# Nanobody mutations against a Maritalea gamma-glutamylcyclotransferase

The target was gamma-glutamylcyclotransferase from Maritalea.

Target sequence: MSTYFYFAYGSNLLNERLQNRCPTARPVANAFAPGYGVNFGKIGHDDHGGSGKGTIFKSDNANERVYGVVYEMHLEEASILDRIEGIHLTLPTTYIRDANFLVHTDAGDQFQTVTYIAEPDQTPPKPYQWYWALCLSGAIQNDLPKAHQEHLASFEHMPDPDPQRPGKLEAEMLLKKAGFDYLLGPEAA

Starting nanobody, numbered sequentially rather than by an antibody scheme: QVQLVESGGGLVQAGGSLRLSCAASGFTFSNRIMYWYRQAPGKEREWVAAISMSGSSARYADSVKGRFTISRDNAKNTVYLQMNSLKPEDTAVYYCNVRKATRRGGGKQYWGQGTQVTVSA

Folding the sequences together gives this model.
């Protein structure tokens, strides 16, 4: 079966989240892109409502790195991942797929990856707490560098104004399954 | 400082073609998503197309799908919009656009001065 590499840096860092929709996904390496950073500067759509979502950007600081996980994916699931990332939407704020995103391991290996990048066109909203928790839990689960975990943890987040949003309910179930529901603690207001 | 300079606009009859160019400077072009927008008289500026950093994928507004093609040449720091099968409804000032995000989120948009495209019936 033909495969490709996907670089996850946001909510798909939590293995259970990605594998729930793309069961062939297998984490193969922790990796980073030098000269890039990560923030929650993308506006969410569909099941994410108006939450800030993760995206990467070229940093003015050449020493900055975005860390993430390289997944090996079966090609038959590429369209599923594209739909999860909203490629079917025709809005300027949706992610764009890039098939030539180069990432590196600490051991010096390189992966040519597919990833999904969006740049904001205005002041982004805060991430919803459940979305932020997916990203942080994935960083913890995969042992990404402590400074990177602290960077993600430092972002302000807000409660989802829709307590019955399907994306929120799914995220909470996955966080509980993976043992990270403590990130949703008493700060839910 | 970021500069974007559009060119290639003009007057063309319906059914005709034009190719717009946008020369970019003042930033690392090859690691930015590039956008085309347009603004018709009395209308809000609307998105037309976007192209990934490497040029490996492109997105289009429904109104232009199949007629317009965005491309880029990272060696020349230039993004293009090939416009075919032009319609009077495509009459607008066309702008290229780039965004620069920051570590804390958000960012700035940068625009060129635009190039006029006029499609006569």
């Amino acid at each position: 079966m033909s495969t490709y590499f996907y670089f996850a840096y946001g909510s798909n860092l939590l293995n259970e989240r990605l594998q729930n929709r793309c069961p062939t996904a297998r984490p193969v390496a922790n990796a980073f892109a030098p000269g890039y950073g990560v923030n929650f500067g993308k506006i969410g759509h569909d099941d994410h409502g108006g939450s800030g979502k993760g995206t990467i950007f070229k940093s003015d600081n050449a020493n900055e790195r975005v860390y993430g996980v390289v997944y090996e994916m079966h090609l038959e699931e590429a369209s599923i991942l594209d739909r999860i990332e909203g490629i079917h939407l025709t809005l300027p704020t949706t992610y764009i797929r890039d098939a030539n995103f180069l990432v590196h391991t600490d051991a010096g290996d390189q992966f040519q990856t597919v990833t999904y990048i969006a740049e904001p066109d205005q002041t982004p909203p805060k991430p919803y707490q459940w979305y932020w928790a997916l990203c942080l839990s994935g960083a913890i689960q995969n042992d990404l560098p402590k400074a990177h975990q602290e960077h993600l943890a430092s972002f302000e987040h807000m409660p989802d104004p829709d307590p019955q949003r399907p994306g929120k309910l799914e995220a909470e179930m996955l966080l509980k399954k993976a043992g990270f529901d403590y990130l949703l603690g008493p700060e839910a207001a | 400082q970021v500069q974007l300079v559009e060119s290639g606009g003009g007057l063309v009859q319906a059914g005709g073609s034009l190719r717009l160019s946008c020369a970019a400077s003042g930033f690392t072009f090859s690691n930015r998503i590039m956008y085309w927008y347009r603004q018709a008289p009395g209308k809000e500026r609307e998105w037309v197309a976007a192209i990934s950093m490497s040029g490996s994928s492109a997105r289009y507004a429904d109104s232009v799908k199949g007629r317009f093609t965005i491309s880029r040449d990272n060696a020349k720091n230039t993004v293009y919009l090939q416009m075919n099968s032009l319609k009077p409804e495509d009459t607008a000032v066309y702008y290229c656009n780039v965004r620069k995000a920051t570590r804390r989120g958000g960012g700035k948009q940068y625009w060129g001065q635009g190039t006029q495209v006029t499609v006569s019936a």

All structures and binding outcomes here were predicted by computer, not measured.

## 1. p.Tyr35Trp

We began in CDR1, where p.Tyr35Trp gave a predicted gain. Tyrosine had only grazed the target's Pro92 and Glu119, whereas tryptophan rested against both and reached Ile96. Its larger ring probably filled spare room, and this mutant became the best design so far.

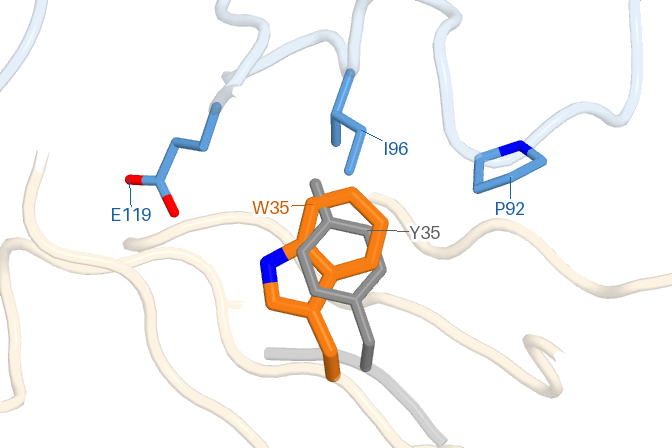
p.Tyr35Trp with target Pro92, Ile96 and Glu119, showing the old side chain in gray, the new in orange and target residues in blue. These views use one predicted model apiece and draw its polar contacts as dashes; only those that persist from model to model count as bonds in the text.

## 2. p.Ser54Arg/p.Gly105Ser/p.Gly106Tyr

Next came p.Ser54Arg/p.Gly105Ser/p.Gly106Tyr, and the predicted effect was strongly negative. Ser54 in CDR2 had hydrogen-bonded to target Asp98 and Asn100, while the CDR3 glycines skimmed the surface. The mutant could not be placed reliably, so the cause stayed unclear.

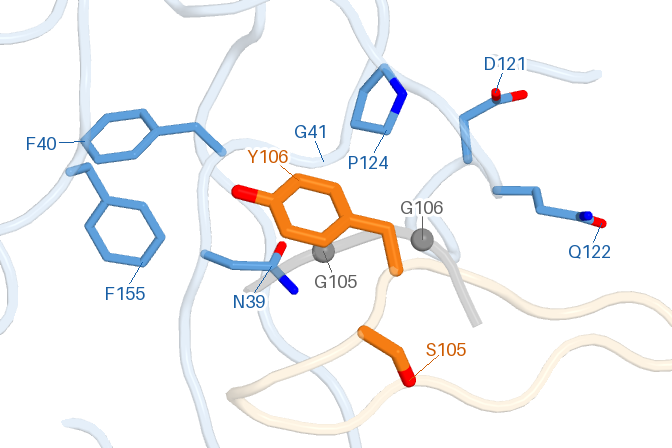
p.Gly105Ser/p.Gly106Tyr with target Asn39, Gly41, Gln122 and Pro124.

## 3. p.Asn31Asp/p.Arg59Ile

The pair p.Asn31Asp/p.Arg59Ile was expected to help. In CDR1, Asp31 added a salt bridge to target Lys58 and a hydrogen bond to Tyr36. In CDR2, position 59 traded hydrogen bonds with target Thr94 and the backbone of Ile87, Leu89 and Tyr95 for nonpolar contact with Ile96. Either change could have been responsible, and both were carried forward.

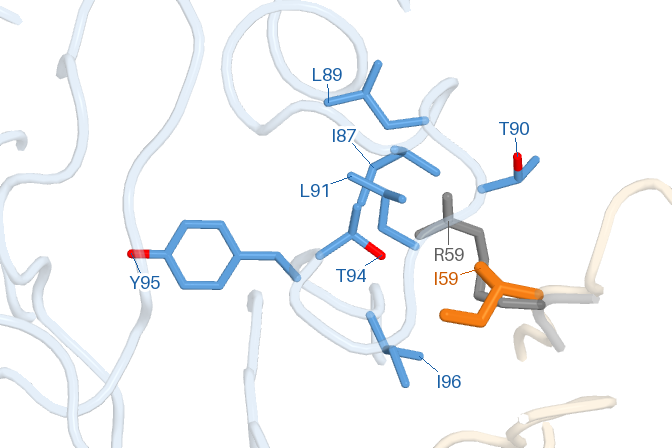
p.Arg59Ile with target Ile87, Leu89, Thr94, Tyr95 and Ile96.

## 4. p.Thr102Ser/p.Gly105Gln

In CDR3, p.Thr102Ser/p.Gly105Gln brought a large predicted loss against that new best design. Position 102 lost its backbone hydrogen bond to target Asn39, which Gln105 merely brushed. Farther away, binder Asp31 lost its bond to target Tyr36.

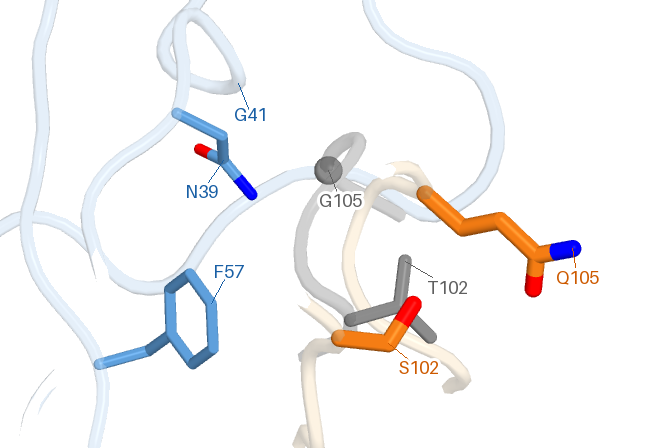
p.Thr102Ser/p.Gly105Gln with target Asn39, Gly41 and Phe57.

## 5. p.Gly105Gln

Alone, p.Gly105Gln was also expected to hurt badly. Glutamine made only glancing contacts around target Asn39, and neighboring binder Arg104 let go of target Ser154 and Phe155. Glycine's small size or flexibility may have let this loop settle.

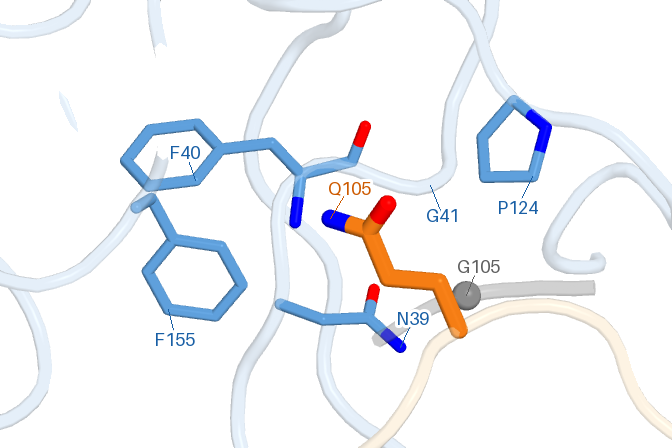
p.Gly105Gln with target Asn39, Phe40, Gly41, Pro124 and Phe155.

## 6. p.Arg104Ser/p.Gly105Gln/p.Gly107Ser

For p.Arg104Ser/p.Gly105Gln/p.Gly107Ser, the predicted loss was large. Position 104 left target Ser154 and Phe155 to bond with Asn39, Gln105 bonded to the backbone of target Phe40 and Pro125, and Ser107 brushed Pro120. Notice that new hydrogen bonds did not guarantee a predicted gain.

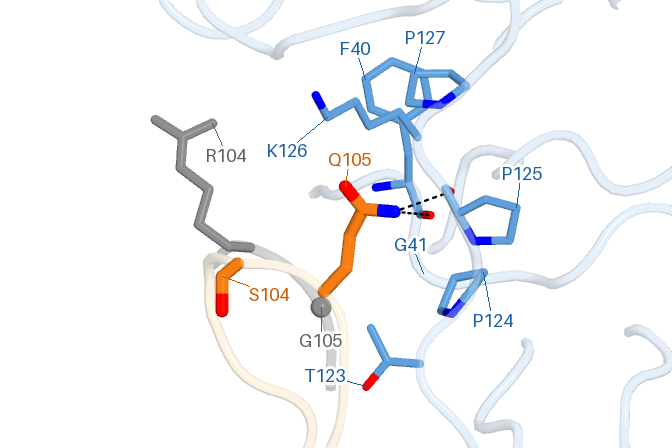
p.Arg104Ser/p.Gly105Gln with target Phe40, Gly41, Pro124 and Pro125.

## 7. p.Ile33Ser/p.Ile59Asn/p.Gly105Ala

With p.Ile33Ser/p.Ile59Asn/p.Gly105Ala, the predicted effect was sharply negative, and no dependable binding arrangement emerged. Both isoleucines had covered target Ile96, with Ile33 also reaching Ile117 and Glu119. Polar replacements may have uncovered this hydrophobic patch, though the glycine changed too.

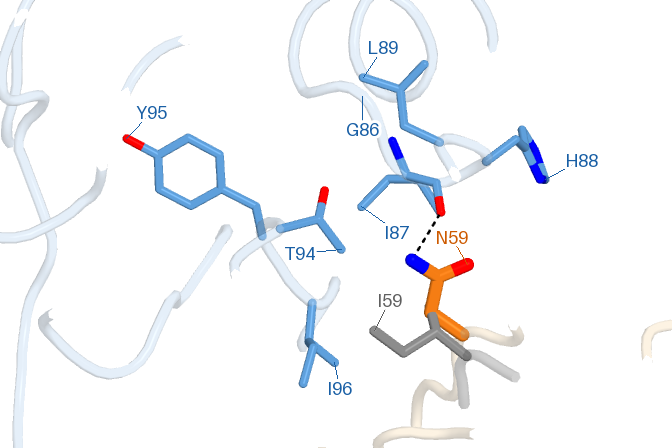
p.Ile59Asn with target Thr94, Tyr95 and Ile96.

## 8. p.Met53Arg/p.Gly105Gln

A predicted loss followed p.Met53Arg/p.Gly105Gln. In CDR2, Arg53 gained a salt bridge to target Asp98 and a hydrogen bond to Tyr36, but gave up methionine's Ile117 contact and backbone bond to Asp98. Gln105 leaned on target Pro124. Since that glutamine was unfavorable alone, we could not blame the arginine.

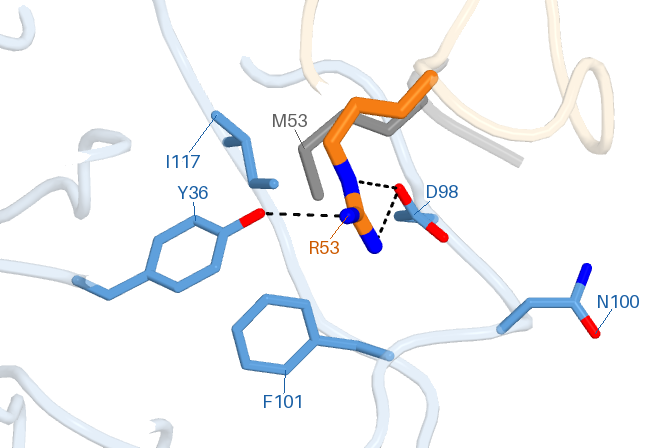
p.Met53Arg with target Tyr36, Asp98, Phe101 and Ile117.

## 9. p.Met53Lys/p.Ile59Arg/p.Ala101Gly

The combination p.Met53Lys/p.Ile59Arg/p.Ala101Gly was expected to hurt. Lys53 formed a salt bridge with target Asp98 but left Phe101 and Ile117. Arg59 regained backbone bonds to target Ile87 and Leu89, while Gly101 loosened contact with Phe57. The added polar contacts apparently did not repay the lost packing.

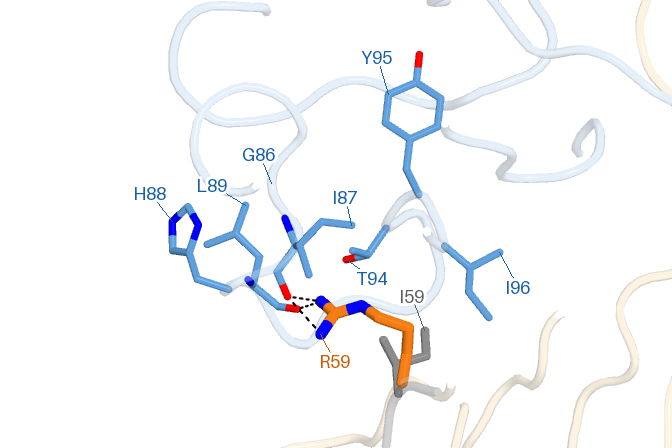
p.Ile59Arg with target Ile87, Leu89 and Ile96.

## 10. p.Ala101Gly

By itself, p.Ala101Gly had a negative predicted effect. This CDR3 alanine had sat against target Phe57, which glycine hardly reached. A single methyl group seemed to matter, perhaps also by steadying the loop.

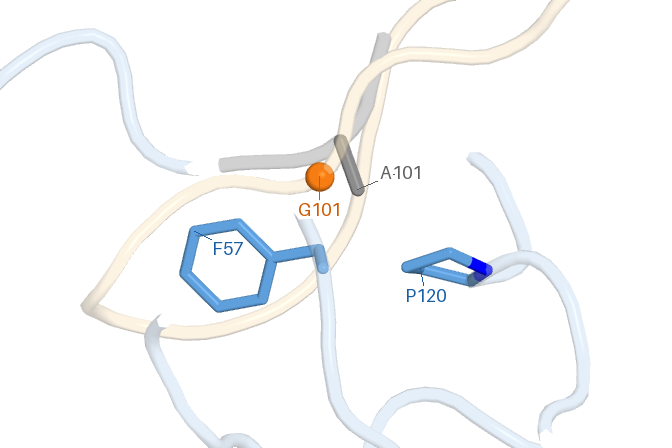
p.Ala101Gly with target Phe57 and Pro120.

## 11. p.Ser54His/p.Ser57Leu/p.Gly106Gln

We saw a large predicted loss with p.Ser54His/p.Ser57Leu/p.Gly106Gln. His54 lost serine's hydrogen bonds to target Asp98, and Leu57 touched target Ile96 and Arg97 but lost the bond to Arg97's backbone. Gln106 found no lasting partner. Bulkier side chains may have pushed CDR2 off this target strand.

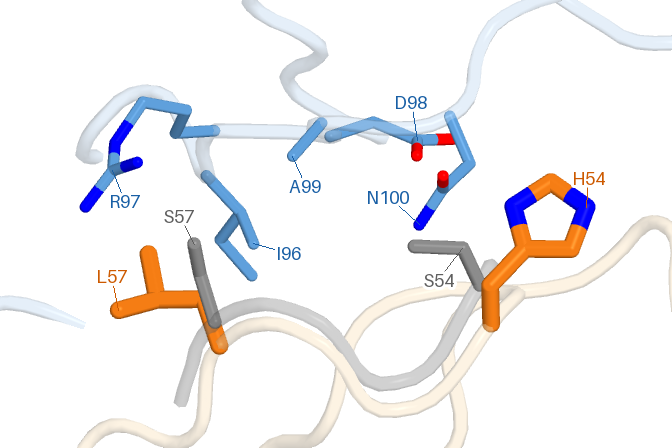
p.Ser54His/p.Ser57Leu with target Ile96, Arg97, Asp98 and Asn100.

## 12. p.Asp31Val/p.Ser52Gly/p.Lys100Gly

The predicted effect of p.Asp31Val/p.Ser52Gly/p.Lys100Gly was negative. Val31 could not keep the salt bridge to target Lys58, Gly100 lost the one to Asp60, and Gly52 no longer rested against Asp98. Any of these might have contributed.

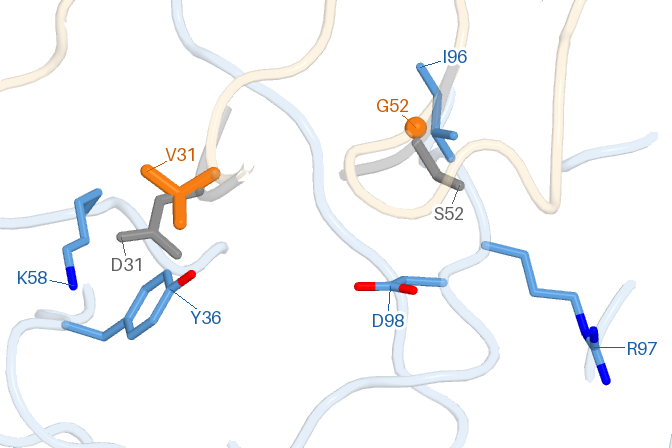
p.Asp31Val/p.Ser52Gly with target Tyr36, Lys58, Ile96 and Asp98.

## 13. p.Arg32Asn

Back in CDR1, p.Arg32Asn produced a predicted loss. Arginine had lain along target Lys58, which the shorter asparagine only grazed, and binder Ile33, Met53 and Arg103 also lost contacts. With both partners positively charged, arginine's value probably lay in its reach.

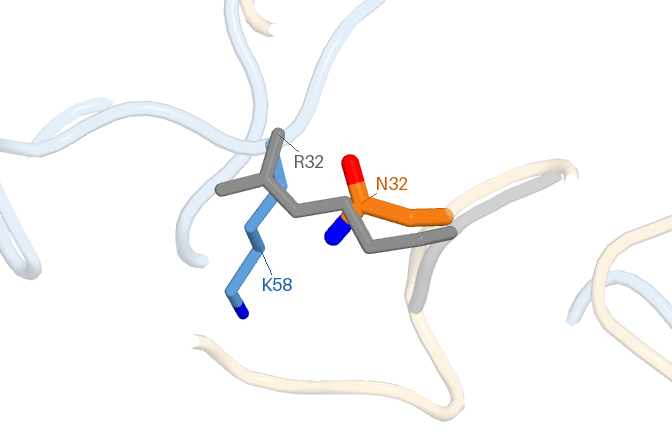
p.Arg32Asn with target Lys58.

## 14. p.Trp35Tyr/p.Gly107Ser

The mutant p.Trp35Tyr/p.Gly107Ser was expected to hurt considerably. Ser107 gained a hydrogen bond to target Pro120's backbone, but Tyr35 lost Ile96 and only skimmed Pro92 and Glu119. Given the first mutant, the smaller ring was the likelier cause.

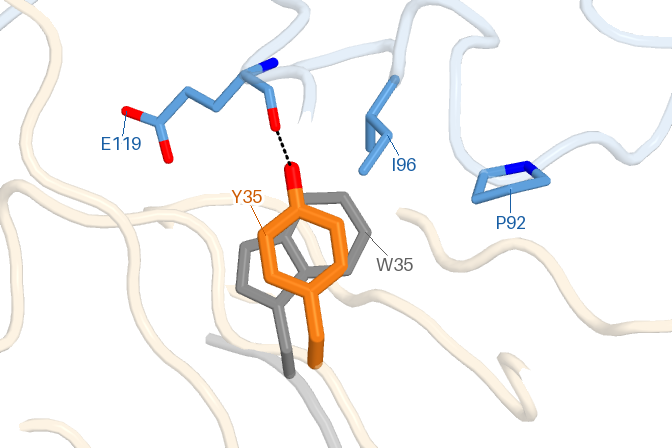
p.Trp35Tyr with target Pro92, Ile96 and Glu119.

## 15. p.Arg104Ser/p.Gly105Gln

For p.Arg104Ser/p.Gly105Gln, the result was a predicted loss. Ser104 abandoned target Ser154 and Phe155, while Gln105 brushed Asn39 and Pro124. The contacts did not explain why this loss was milder than with the glutamine alone.

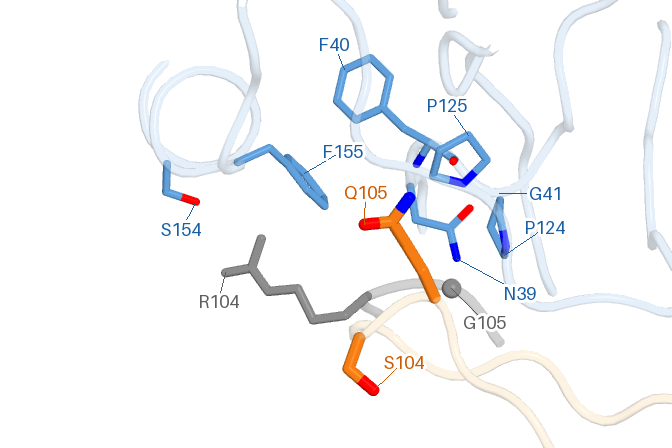
p.Arg104Ser/p.Gly105Gln with target Asn39, Pro124, Ser154 and Phe155.

## 16. p.Ser52Ala/p.Ser57Gly/p.Gly107Ser

With p.Ser52Ala/p.Ser57Gly/p.Gly107Ser, the predicted effect was positive. Ala52 stayed against target Asp98, Gly57 bonded backbone to backbone with Arg97, and Ser107 lightly touched Pro120 and Asp121. Binder Ile59 gained contact with target Thr94, although Trp35 lost Ile96. Smaller side chains may have let CDR2 sit closer, but no mutation was isolated. All three entered the best design so far.

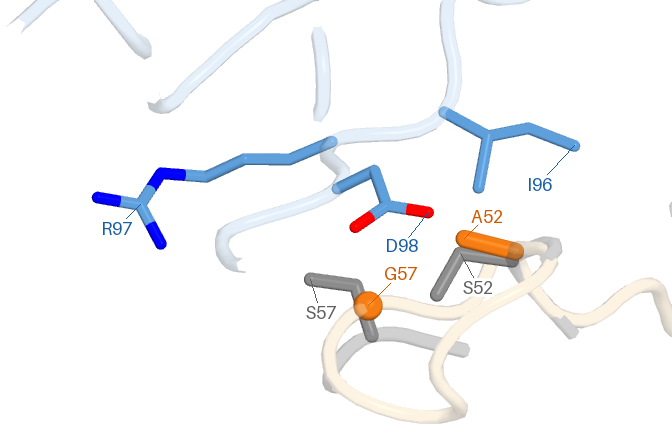
p.Ser52Ala/p.Ser57Gly with target Ile96, Arg97 and Asp98.

## 17. p.Ala50Glu

On that background, p.Ala50Glu in CDR2 caused a large predicted loss. Glutamate pressed against target Ile96, which alanine had scarcely touched, and binder Trp35 and Arg99 lost hydrogen bonds to target Glu119. A bulky, charged side chain probably suited this nonpolar spot poorly.

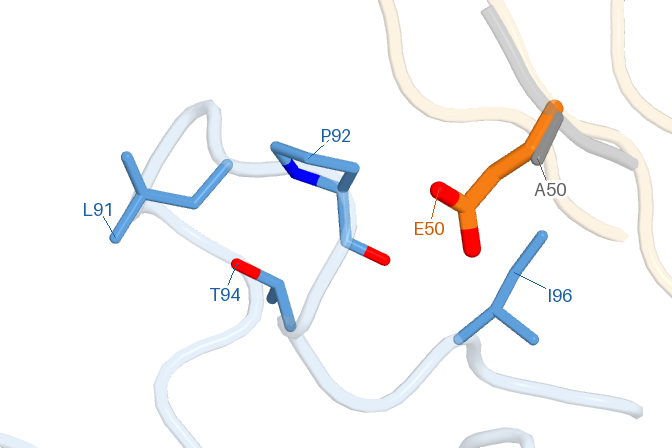
p.Ala50Glu with target Leu91, Pro92, Thr94 and Ile96.

## 18. p.Ile59Glu

The mutation p.Ile59Glu was expected to hurt severely. Glutamate lay against target Ile87 and Ile96, losing Thr94, and binder Asp31 lost its salt bridge to target Lys58. Arginine here had hydrogen-bonded to the target backbone, whereas glutamate probably paid for shedding water without such compensation.

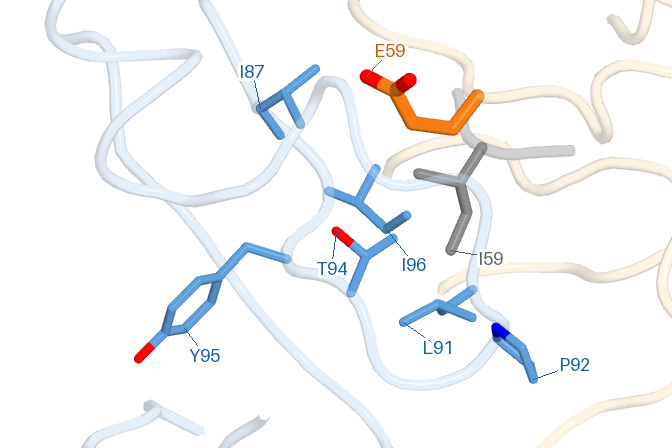
p.Ile59Glu with target Ile87, Thr94 and Ile96.

## What the predictions favored

The best design overall was mutant 16, carrying p.Asn31Asp/p.Tyr35Trp/p.Ser52Ala/p.Ser57Gly/p.Arg59Ile/p.Gly107Ser. It showed a large predicted gain over the start, with a confidently modelled interface.

Final nanobody: QVQLVESGGGLVQAGGSLRLSCAASGFTFSDRIMWWYRQAPGKEREWVAAIAMSGSGAIYADSVKGRFTISRDNAKNTVYLQMNSLKPEDTAVYYCNVRKATRRGGSKQYWGQGTQVTVSA

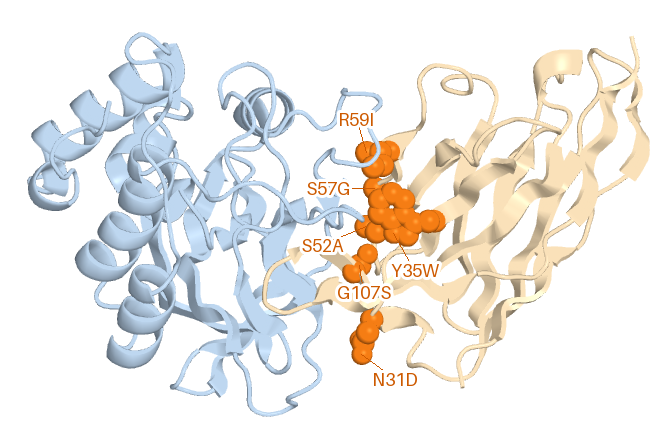
The final complex, with the target pale blue, the binder pale orange and side chains that differ from the start as orange spheres.

So what did this target want? The predictions favored hydrophobic cover for its Pro92, Ile96 and Ile117, supplied by binder Ile33, Trp35, Met53 and Ile59. Along the target's Arg97 and Asp98, they favored small residues at binder positions 52, 54 and 57, with backbone hydrogen bonds intact.

Elsewhere, the preferred design paired binder Asp31, Lys100 and Arg103 with target Lys58, Asp60 and Glu64, respectively. It also kept the long Arg32 against target Lys58 and Ala101's methyl against target Phe57.

The predictions argued against glutamate at binder positions 50 and 59, against shrinking positions 32, 35 or 101, and against replacing Gly105, since every mutant that did so showed a predicted loss.